User: Which surface of the flagellar transcriptional activator FlhC, from Chromatiaceae, does this minibinder cover?

Target: MPDPHLARHDAETLALALLRHGARVGVVHWATGLKSTVLAGWYRQLHGRAPPRGPLPDSAGSMIRTRTEHAAASLFGVVYAEHRRDGALGRMIDPQGLVRAYELYLALIDGPHAGVLGINQAWIVARDLRAGLAAIAWCPSCEAPYIAMRDAILIGCPLCALYARAGGRVSPRRAGHSDATSR

Starting binder: NRLKRYLKLTILVLFLAVEDGKYTLSEEELDDFMERIDKILEENPGITEEEADEIRQEAKDTVEEMKERIRRR

The two are predicted to dock like this:
Amino acid sequence: MPDPHLARHDAETLALALLRHGARVGVVHWATGLKSTVLAGWYRQLHGRAPPRGPLPDSAGSMIRTRTEHAAASLFGVVYAEHRRDGALGRMIDPQGLVRAYELYLALIDGPHAGVLGINQAWIVARDLRAGLAAIAWCPSCEAPYIAMRDAILIGCPLCALYARAGGRVSPRRAGHSDATSR
Amino acid sequence: NRLKRYLKLTILVLFLAVEDGKYTLSEEELDDFMERIDKILEENPGITEEEADEIRQEAKDTVEEMKERIRRR
């Protein structure tokens, strides 16, 4: 049985971490159980403006429209999947794991490019991984993990897509290494 | 090795951002990226020196390729 004072403290600590990253009040309410009016007040104190309203994307597949976004979502998703914990109740998403994974993502990306994936988009990725609407896949050609998403326009490994287009120094060894099977 | 996979994916995101024209990177920002790689490797005790050297070399090679593309533009 968790101590109510420690549980409240932990919930408030998590809420502030999420709000500092710009998480929607609805995401923070879901993650912490704290009242939306309290969270909206904290958002305003932290950011100097009202929290944004409106719906979040229905799915990672509908949200991710560019190869860069797909690569960023893949980085976050791999980190999250490897570092998440099941909660005591076996819940769908690990909110502490979400924050830890997002903060590692930011440390890895750092600077102006961090905006490729925001915390709300990271939450959508985490949600879809739990729900089975997204999964970690491994590319046989470039050996990179990536997010495979249901109903996605972007199908297949973002590294192979880059290699075919740019010819850069990213890890694929040969363009024709993978089998011709679809995803 | 988890850290190696994460750094390879990080390099991919940065390279794609430049190639897609969504972001402009300067040579100074690429040098800053190399410094960040060194800091992450120093702060991660779970990686061997050989693994760290491989990651540094892969990052260096990618950064030099990106710098060459900037110079050609």

Expert: The site is mostly helical, with hydrophobic side chains, some charged ones and a neighbouring patch of strand. All structures and binding effects here are computed, not measured.

User: Asp20, in binder helix 1, has no defined contacts because the starting pose is uncertain. Can p.Asp20Ser be regarded as beneficial?

Expert: No, it is predicted to be detrimental. The pose stays uncertain, so contacts cannot explain why. The starting design remains the baseline.

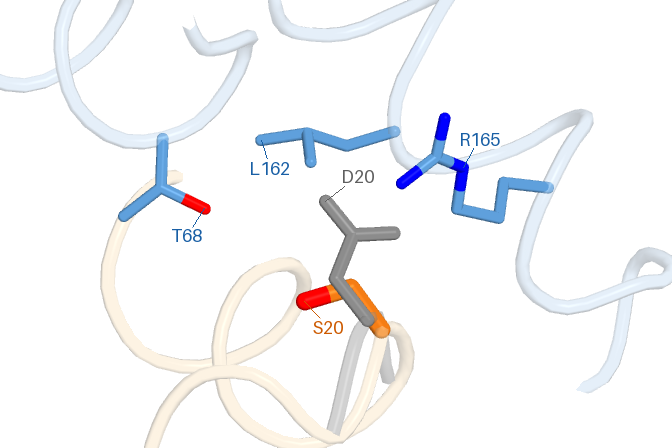
In p.Asp20Ser, with the old binder overlaid on the new pose, the old side chain is gray, the new one orange, and target Thr68, Leu162 and Arg165 blue. These views use one predicted model apiece and draw its polar contacts as dashes; a bond that most other predictions lack is treated as absent in the text.

User: Glu65, in binder helix 3, also lacks defined contacts. Does p.Glu65Gln improve binding?

Expert: No; predicted binding is neither better nor worse. Gln65 makes no lasting contact, and the baseline stands.

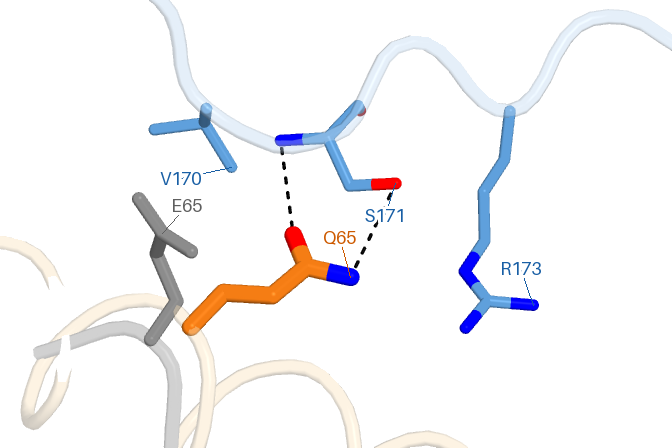
The overlay shows p.Glu65Gln near target Val170, Ser171 and Arg173.

User: Asn1, in the binder's opening loop, is equally unplaced. Should p.Asn1Ser be avoided?

Expert: No, it greatly boosts predicted binding and becomes the baseline. Ser1 has no stable target contact, so the effect is probably indirect. Serine may cap the start of helix 1.

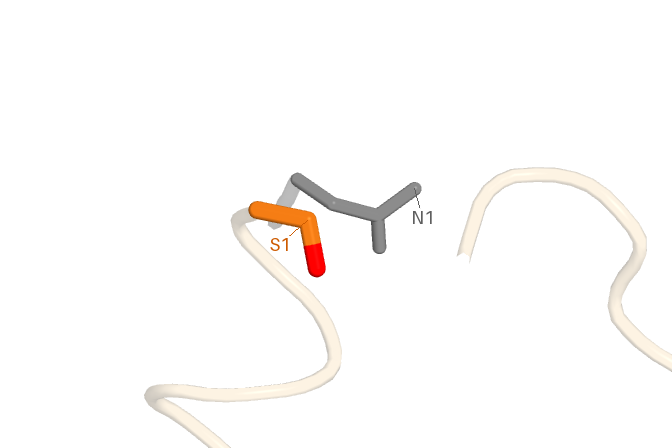
The p.Asn1Ser substitution has no target residue close enough to draw.

User: In binder helix 1, Arg5 forms a salt bridge with target Glu82 and touches Trp138 and Pro145, while Lys8 hydrogen-bonds to the Cys142 backbone. Does p.Arg5Phe/p.Lys8Tyr gain or lose affinity?

Expert: It loses much predicted affinity and is dropped. Phe5 meets target Glu143, Ala144 and Pro145, and Tyr8 meets Leu159 and Pro172. Both polar links disappear, and binder Tyr6 and Ala17 lose contacts. The bulky rings may unseat the helix, but neither can be blamed individually.

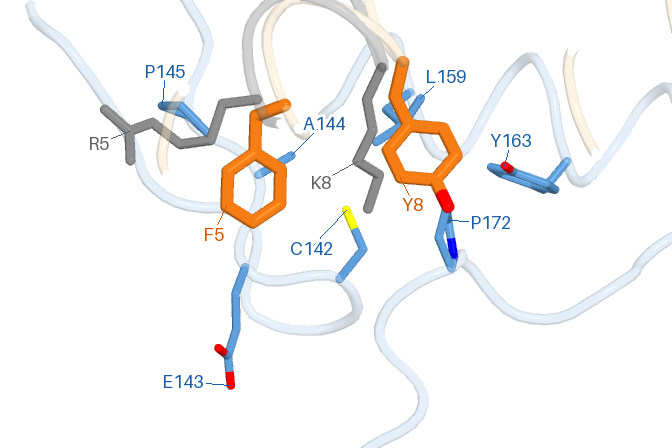
The p.Arg5Phe/p.Lys8Tyr variant appears with target Glu143, Pro145, Leu159 and Pro172.

User: Leu16, in binder helix 1, rests against target Arg67 and Thr68, with a backbone hydrogen bond to Thr68. Is p.Leu16Phe beneficial?

Expert: Yes, it is predicted to be, and it joins the baseline. Phe16 keeps those contacts and reaches target Ala161 and Leu162, while binder Leu9 gains target Val78. The ring probably fills the space between target helices better.

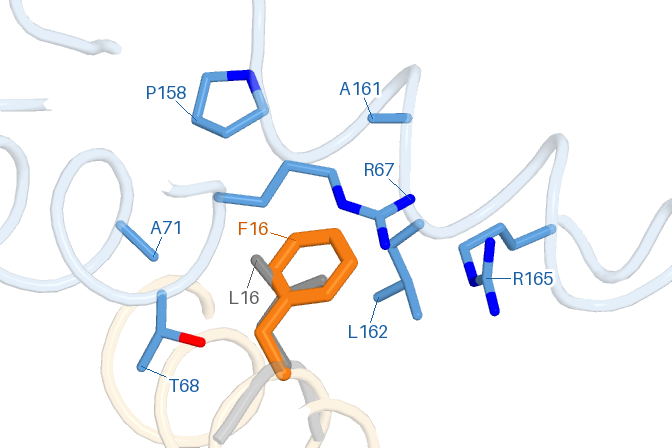
The p.Leu16Phe substitution is shown with target Arg67, Thr68, Ala161 and Leu162.

User: Leu7, in binder helix 1, only grazes target Leu108. Is p.Leu7Phe an improvement?

Expert: No, it is a large predicted regression and is dropped. Phe7 settles against Leu108, but binder Tyr6 loses that partner, and binder Tyr23 and Leu25 also lose contacts. Despite gains elsewhere, the ring seems to displace more useful interactions.

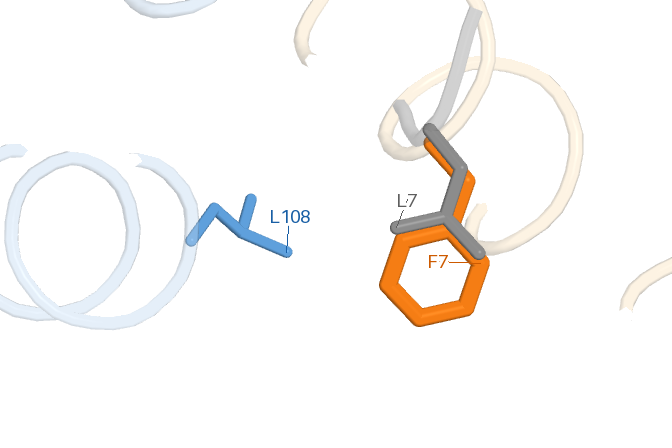
The p.Leu7Phe substitution appears beside target Leu108.

User: Binder Arg5 still pairs with target Glu82 and touches Trp138 and Pro145. Leu12, on the same helix, contacts target Ala71, Pro158, Leu159 and Leu162. Should p.Arg5His/p.Leu12Ala be avoided?

Expert: No, it boosts predicted binding, and both substitutions enter the baseline. His5 gives up the salt bridge but touches target Trp138, Ala144 and Pro145 and hydrogen-bonds to the Glu143 backbone. Ala12 keeps only Leu162, while binder Lys8 and Leu9 reach target Leu159. Smaller side chains may let the helix settle, though their separate contributions are unknown.

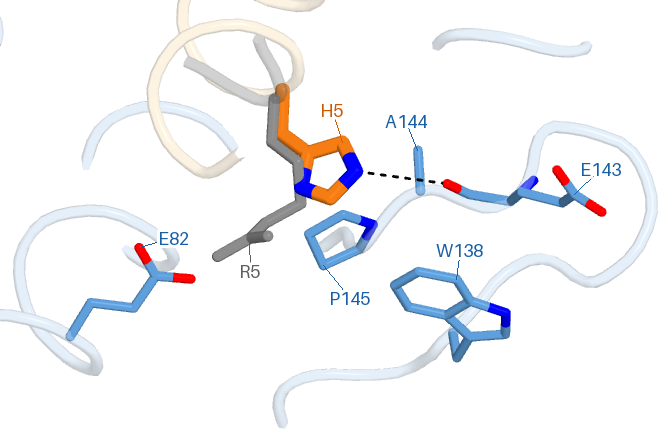
The p.Arg5His substitution is shown with target Glu82, Trp138, Glu143, Ala144 and Pro145.

User: Glu58, in binder helix 3, touches and hydrogen-bonds to target Tyr163. Does p.Glu58Asp gain or lose affinity?

Expert: Neither; predicted affinity is conserved, and the baseline stands. Asp58 keeps both interactions, so the shorter acid apparently suffices.

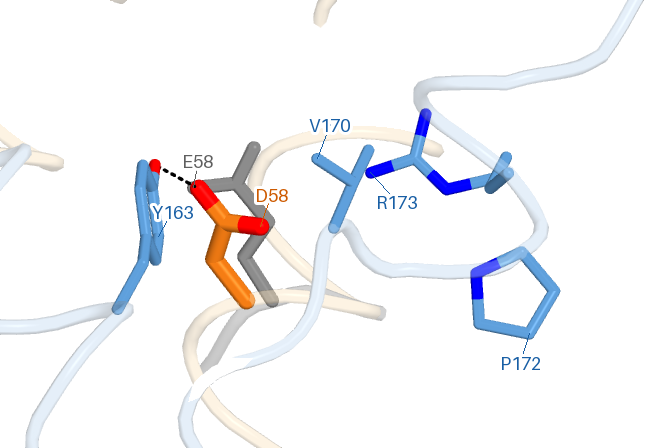
The p.Glu58Asp substitution appears near target Tyr163.

User: Binder Phe16 lies against target Arg67, Thr68, Ala161 and Leu162. Can p.Phe16Met be considered beneficial?

Expert: No, it is predicted to be strongly detrimental, so Phe16 stays. The binder no longer has a reliable pose. Flexible methionine may brace this spot less well than a ring or branched leucine.

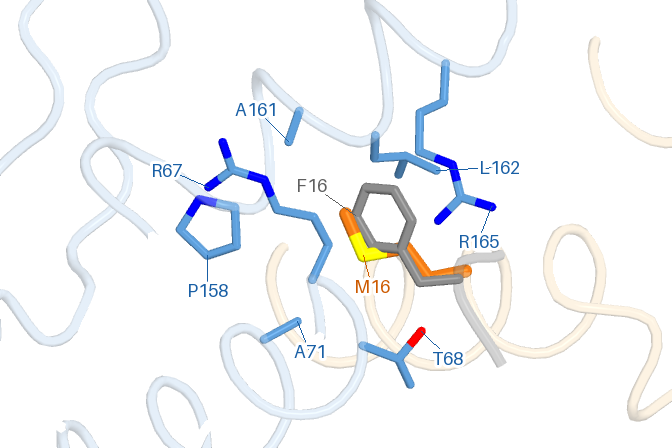
The p.Phe16Met substitution is shown with target Arg67, Thr68, Ala161 and Leu162.

User: Ile11, in binder helix 1, just brushes target Leu162. Does p.Ile11Val improve binding?

Expert: No; modelled binding is about the same, and Ile11 stays. Val11 makes no lasting contact, suggesting a peripheral position.

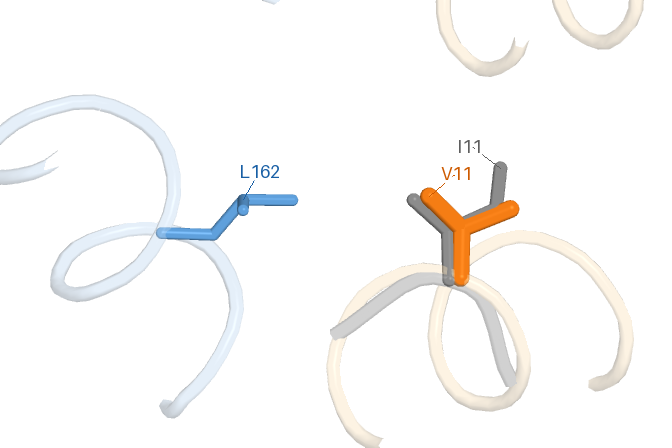
The p.Ile11Val substitution appears near target Leu162.

User: Tyr23, in a binder loop, lies against target Pro112 and His113 and hydrogen-bonds to the Val116 backbone. Should p.Tyr23Phe be avoided?

Expert: Not necessarily; it is predicted to be neutral, and the baseline stands. Phe23 keeps the ring contacts without the hydrogen bond, so the hydroxyl seems dispensable.

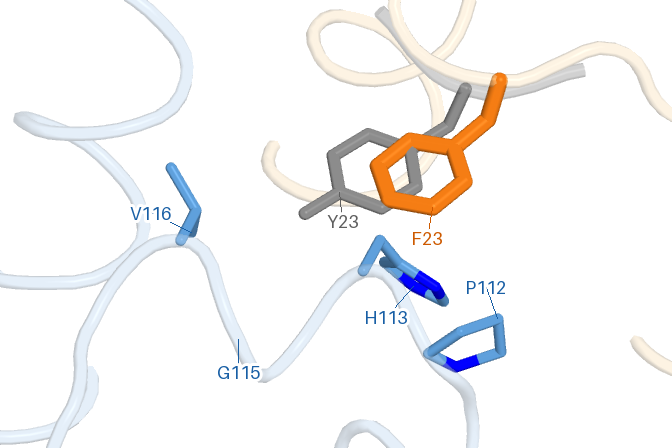
The p.Tyr23Phe substitution is shown with target Pro112, His113 and Val116.

User: With binder Tyr23 holding those same contacts, does p.Tyr23Pro gain or lose affinity?

Expert: Predicted affinity falls sharply, so Tyr23 stays. Pro23 has no stable target contact, the pose moves, and distant binder His5 and Lys8 lose interactions. The missing ring, a constrained loop, or both could be responsible.

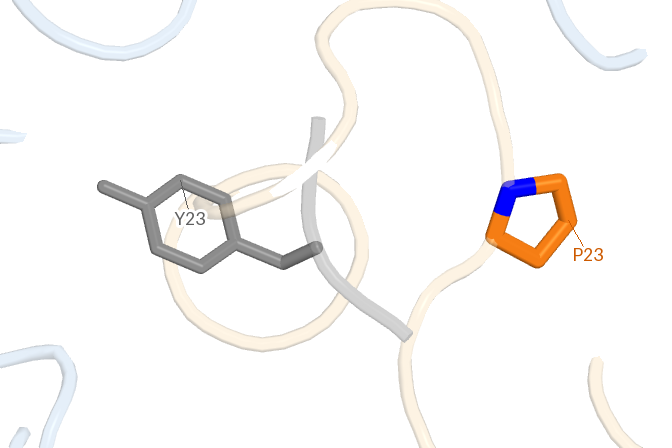
The overlay shows p.Tyr23Pro with no target residue close enough to draw.

User: Arg69, in binder helix 3, hydrogen-bonds to the backbone of target Arg165. Is p.Arg69Asn beneficial?

Expert: No, it is predicted to be inconsequential and is not kept. Asn69 loses the contact, which is either minor or offset by a new salt bridge from binder Asp20 to target Arg67.

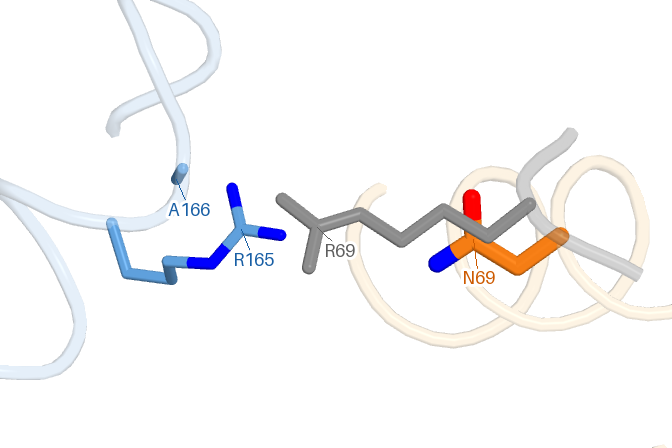
The p.Arg69Asn substitution appears near target Arg165 and Ala166.

User: Arg2, in binder helix 1, leans on target Glu82 and forms a salt bridge with it. Is p.Arg2Met an improvement?

Expert: No; predicted binding is neither better nor worse, so Arg2 stays. Met2 still touches Glu82, suggesting the charge matters little.

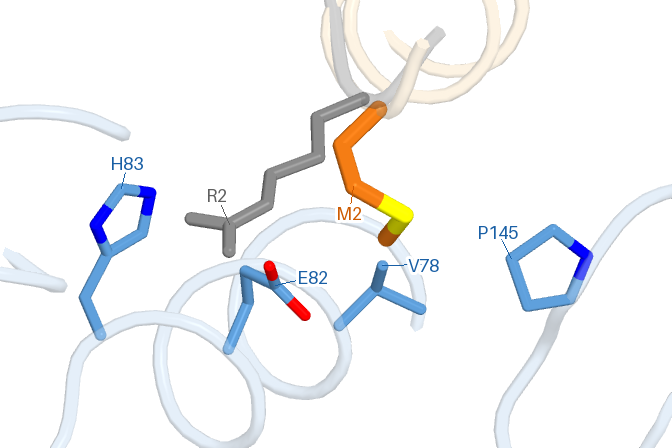
The p.Arg2Met substitution is shown with target Val78, Glu82 and His83.

User: Val13, in binder helix 1, nestles against target Ala71, Ala72 and Ile109. Should p.Val13Leu be avoided?

Expert: Not necessarily; it is neutral in the predictions, and Val13 stays. Leu13 adds target Thr68, Tyr105 and His113, but valine may already bury enough surface.

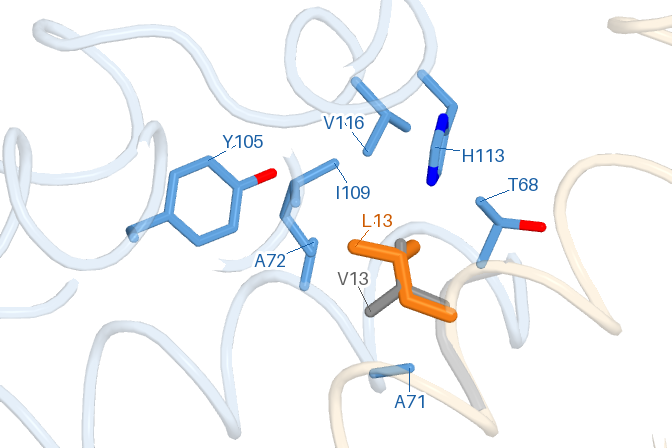
The p.Val13Leu substitution appears among target Thr68, Ala71, Ala72, Tyr105, Ile109 and His113.

User: From those same binder Val13 contacts, does p.Val13Ile gain or lose affinity?

Expert: Neither; predicted affinity is conserved, as is the baseline. Ile13 adds target Leu75, while contacts around target Arg165 rearrange. There seems to be room to spare.

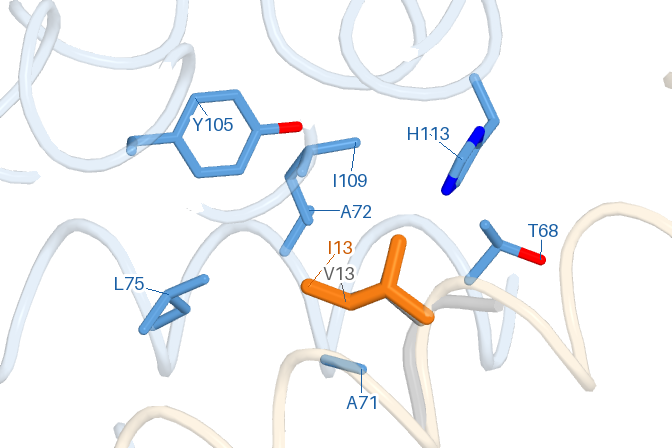
The p.Val13Ile substitution is shown with target Ala71, Ala72, Leu75 and Ile109.

User: Binder Arg2 still pairs with target Glu82. Can p.Arg2Lys be regarded as beneficial?

Expert: No, it is predicted to be inconsequential and is not kept. Lys2 touches Glu82 without a salt bridge, again suggesting that the bridge is optional.

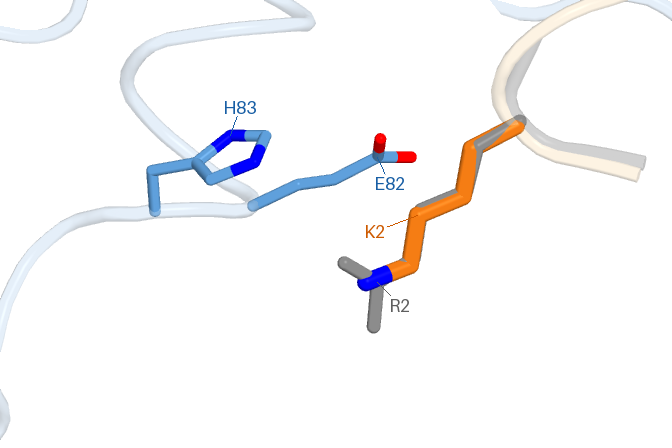
The p.Arg2Lys substitution appears beside target Glu82 and His83.

User: Binder Val13 still contacts target Ala71, Ala72 and Ile109. Does p.Val13Tyr improve binding?

Expert: No; predicted binding is about the same, and Val13 stays. Tyr13 exchanges target Ala71 for Thr68, while nearby binder residues gain and lose contacts. The interface apparently adjusts even to a ring.

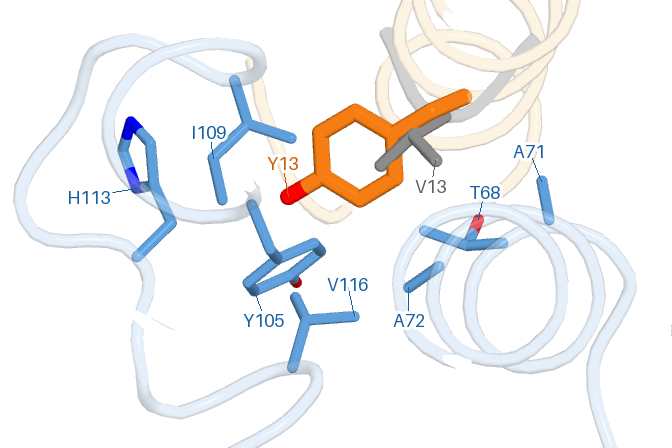
The p.Val13Tyr substitution is shown with target Thr68, Ala71, Ala72 and Ile109.

User: Which design is best overall?

Expert: The one carrying p.Asn1Ser/p.Arg5His/p.Leu12Ala/p.Leu16Phe, which has a confident modelled interface and far better predicted binding than the start.

Best binder: SRLKHYLKLTIAVLFFAVEDGKYTLSEEELDDFMERIDKILEENPGITEEEADEIRQEAKDTVEEMKERIRRR

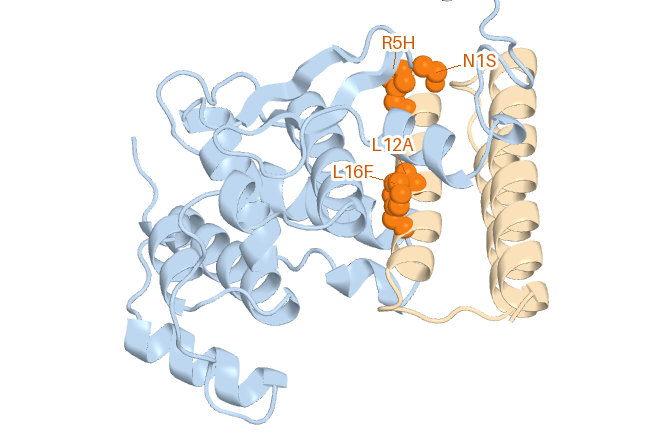
The whole complex shows the target in pale blue, the binder in pale orange and the substituted side chains as orange spheres.

User: What does this target want from a binder?

Expert: The predictions favor a binder whose helix 1 carries the interface. They favor phenylalanine at 16, between target Thr68 and Leu162, and an aromatic ring at loop position 23, against target Pro112 and His113. Serine is preferred to asparagine at 1, and His5 and Ala12 are favored as a pair.

Binder Tyr6, Leu9 and Phe15 supply further packing, though none is varied here. Position 13 accepts valine, leucine, isoleucine or tyrosine, and either acid suits 58. The positive charges at 2 and 69 appear optional.

The predictions disfavor methionine at 16, proline at 23, phenylalanine at 7, and Phe5 combined with Tyr8. Serine at 20 is also disfavored, though only in the uncertainly placed starting design. Extra bulk is favored only where it appears to fill space without displacing neighbouring contacts.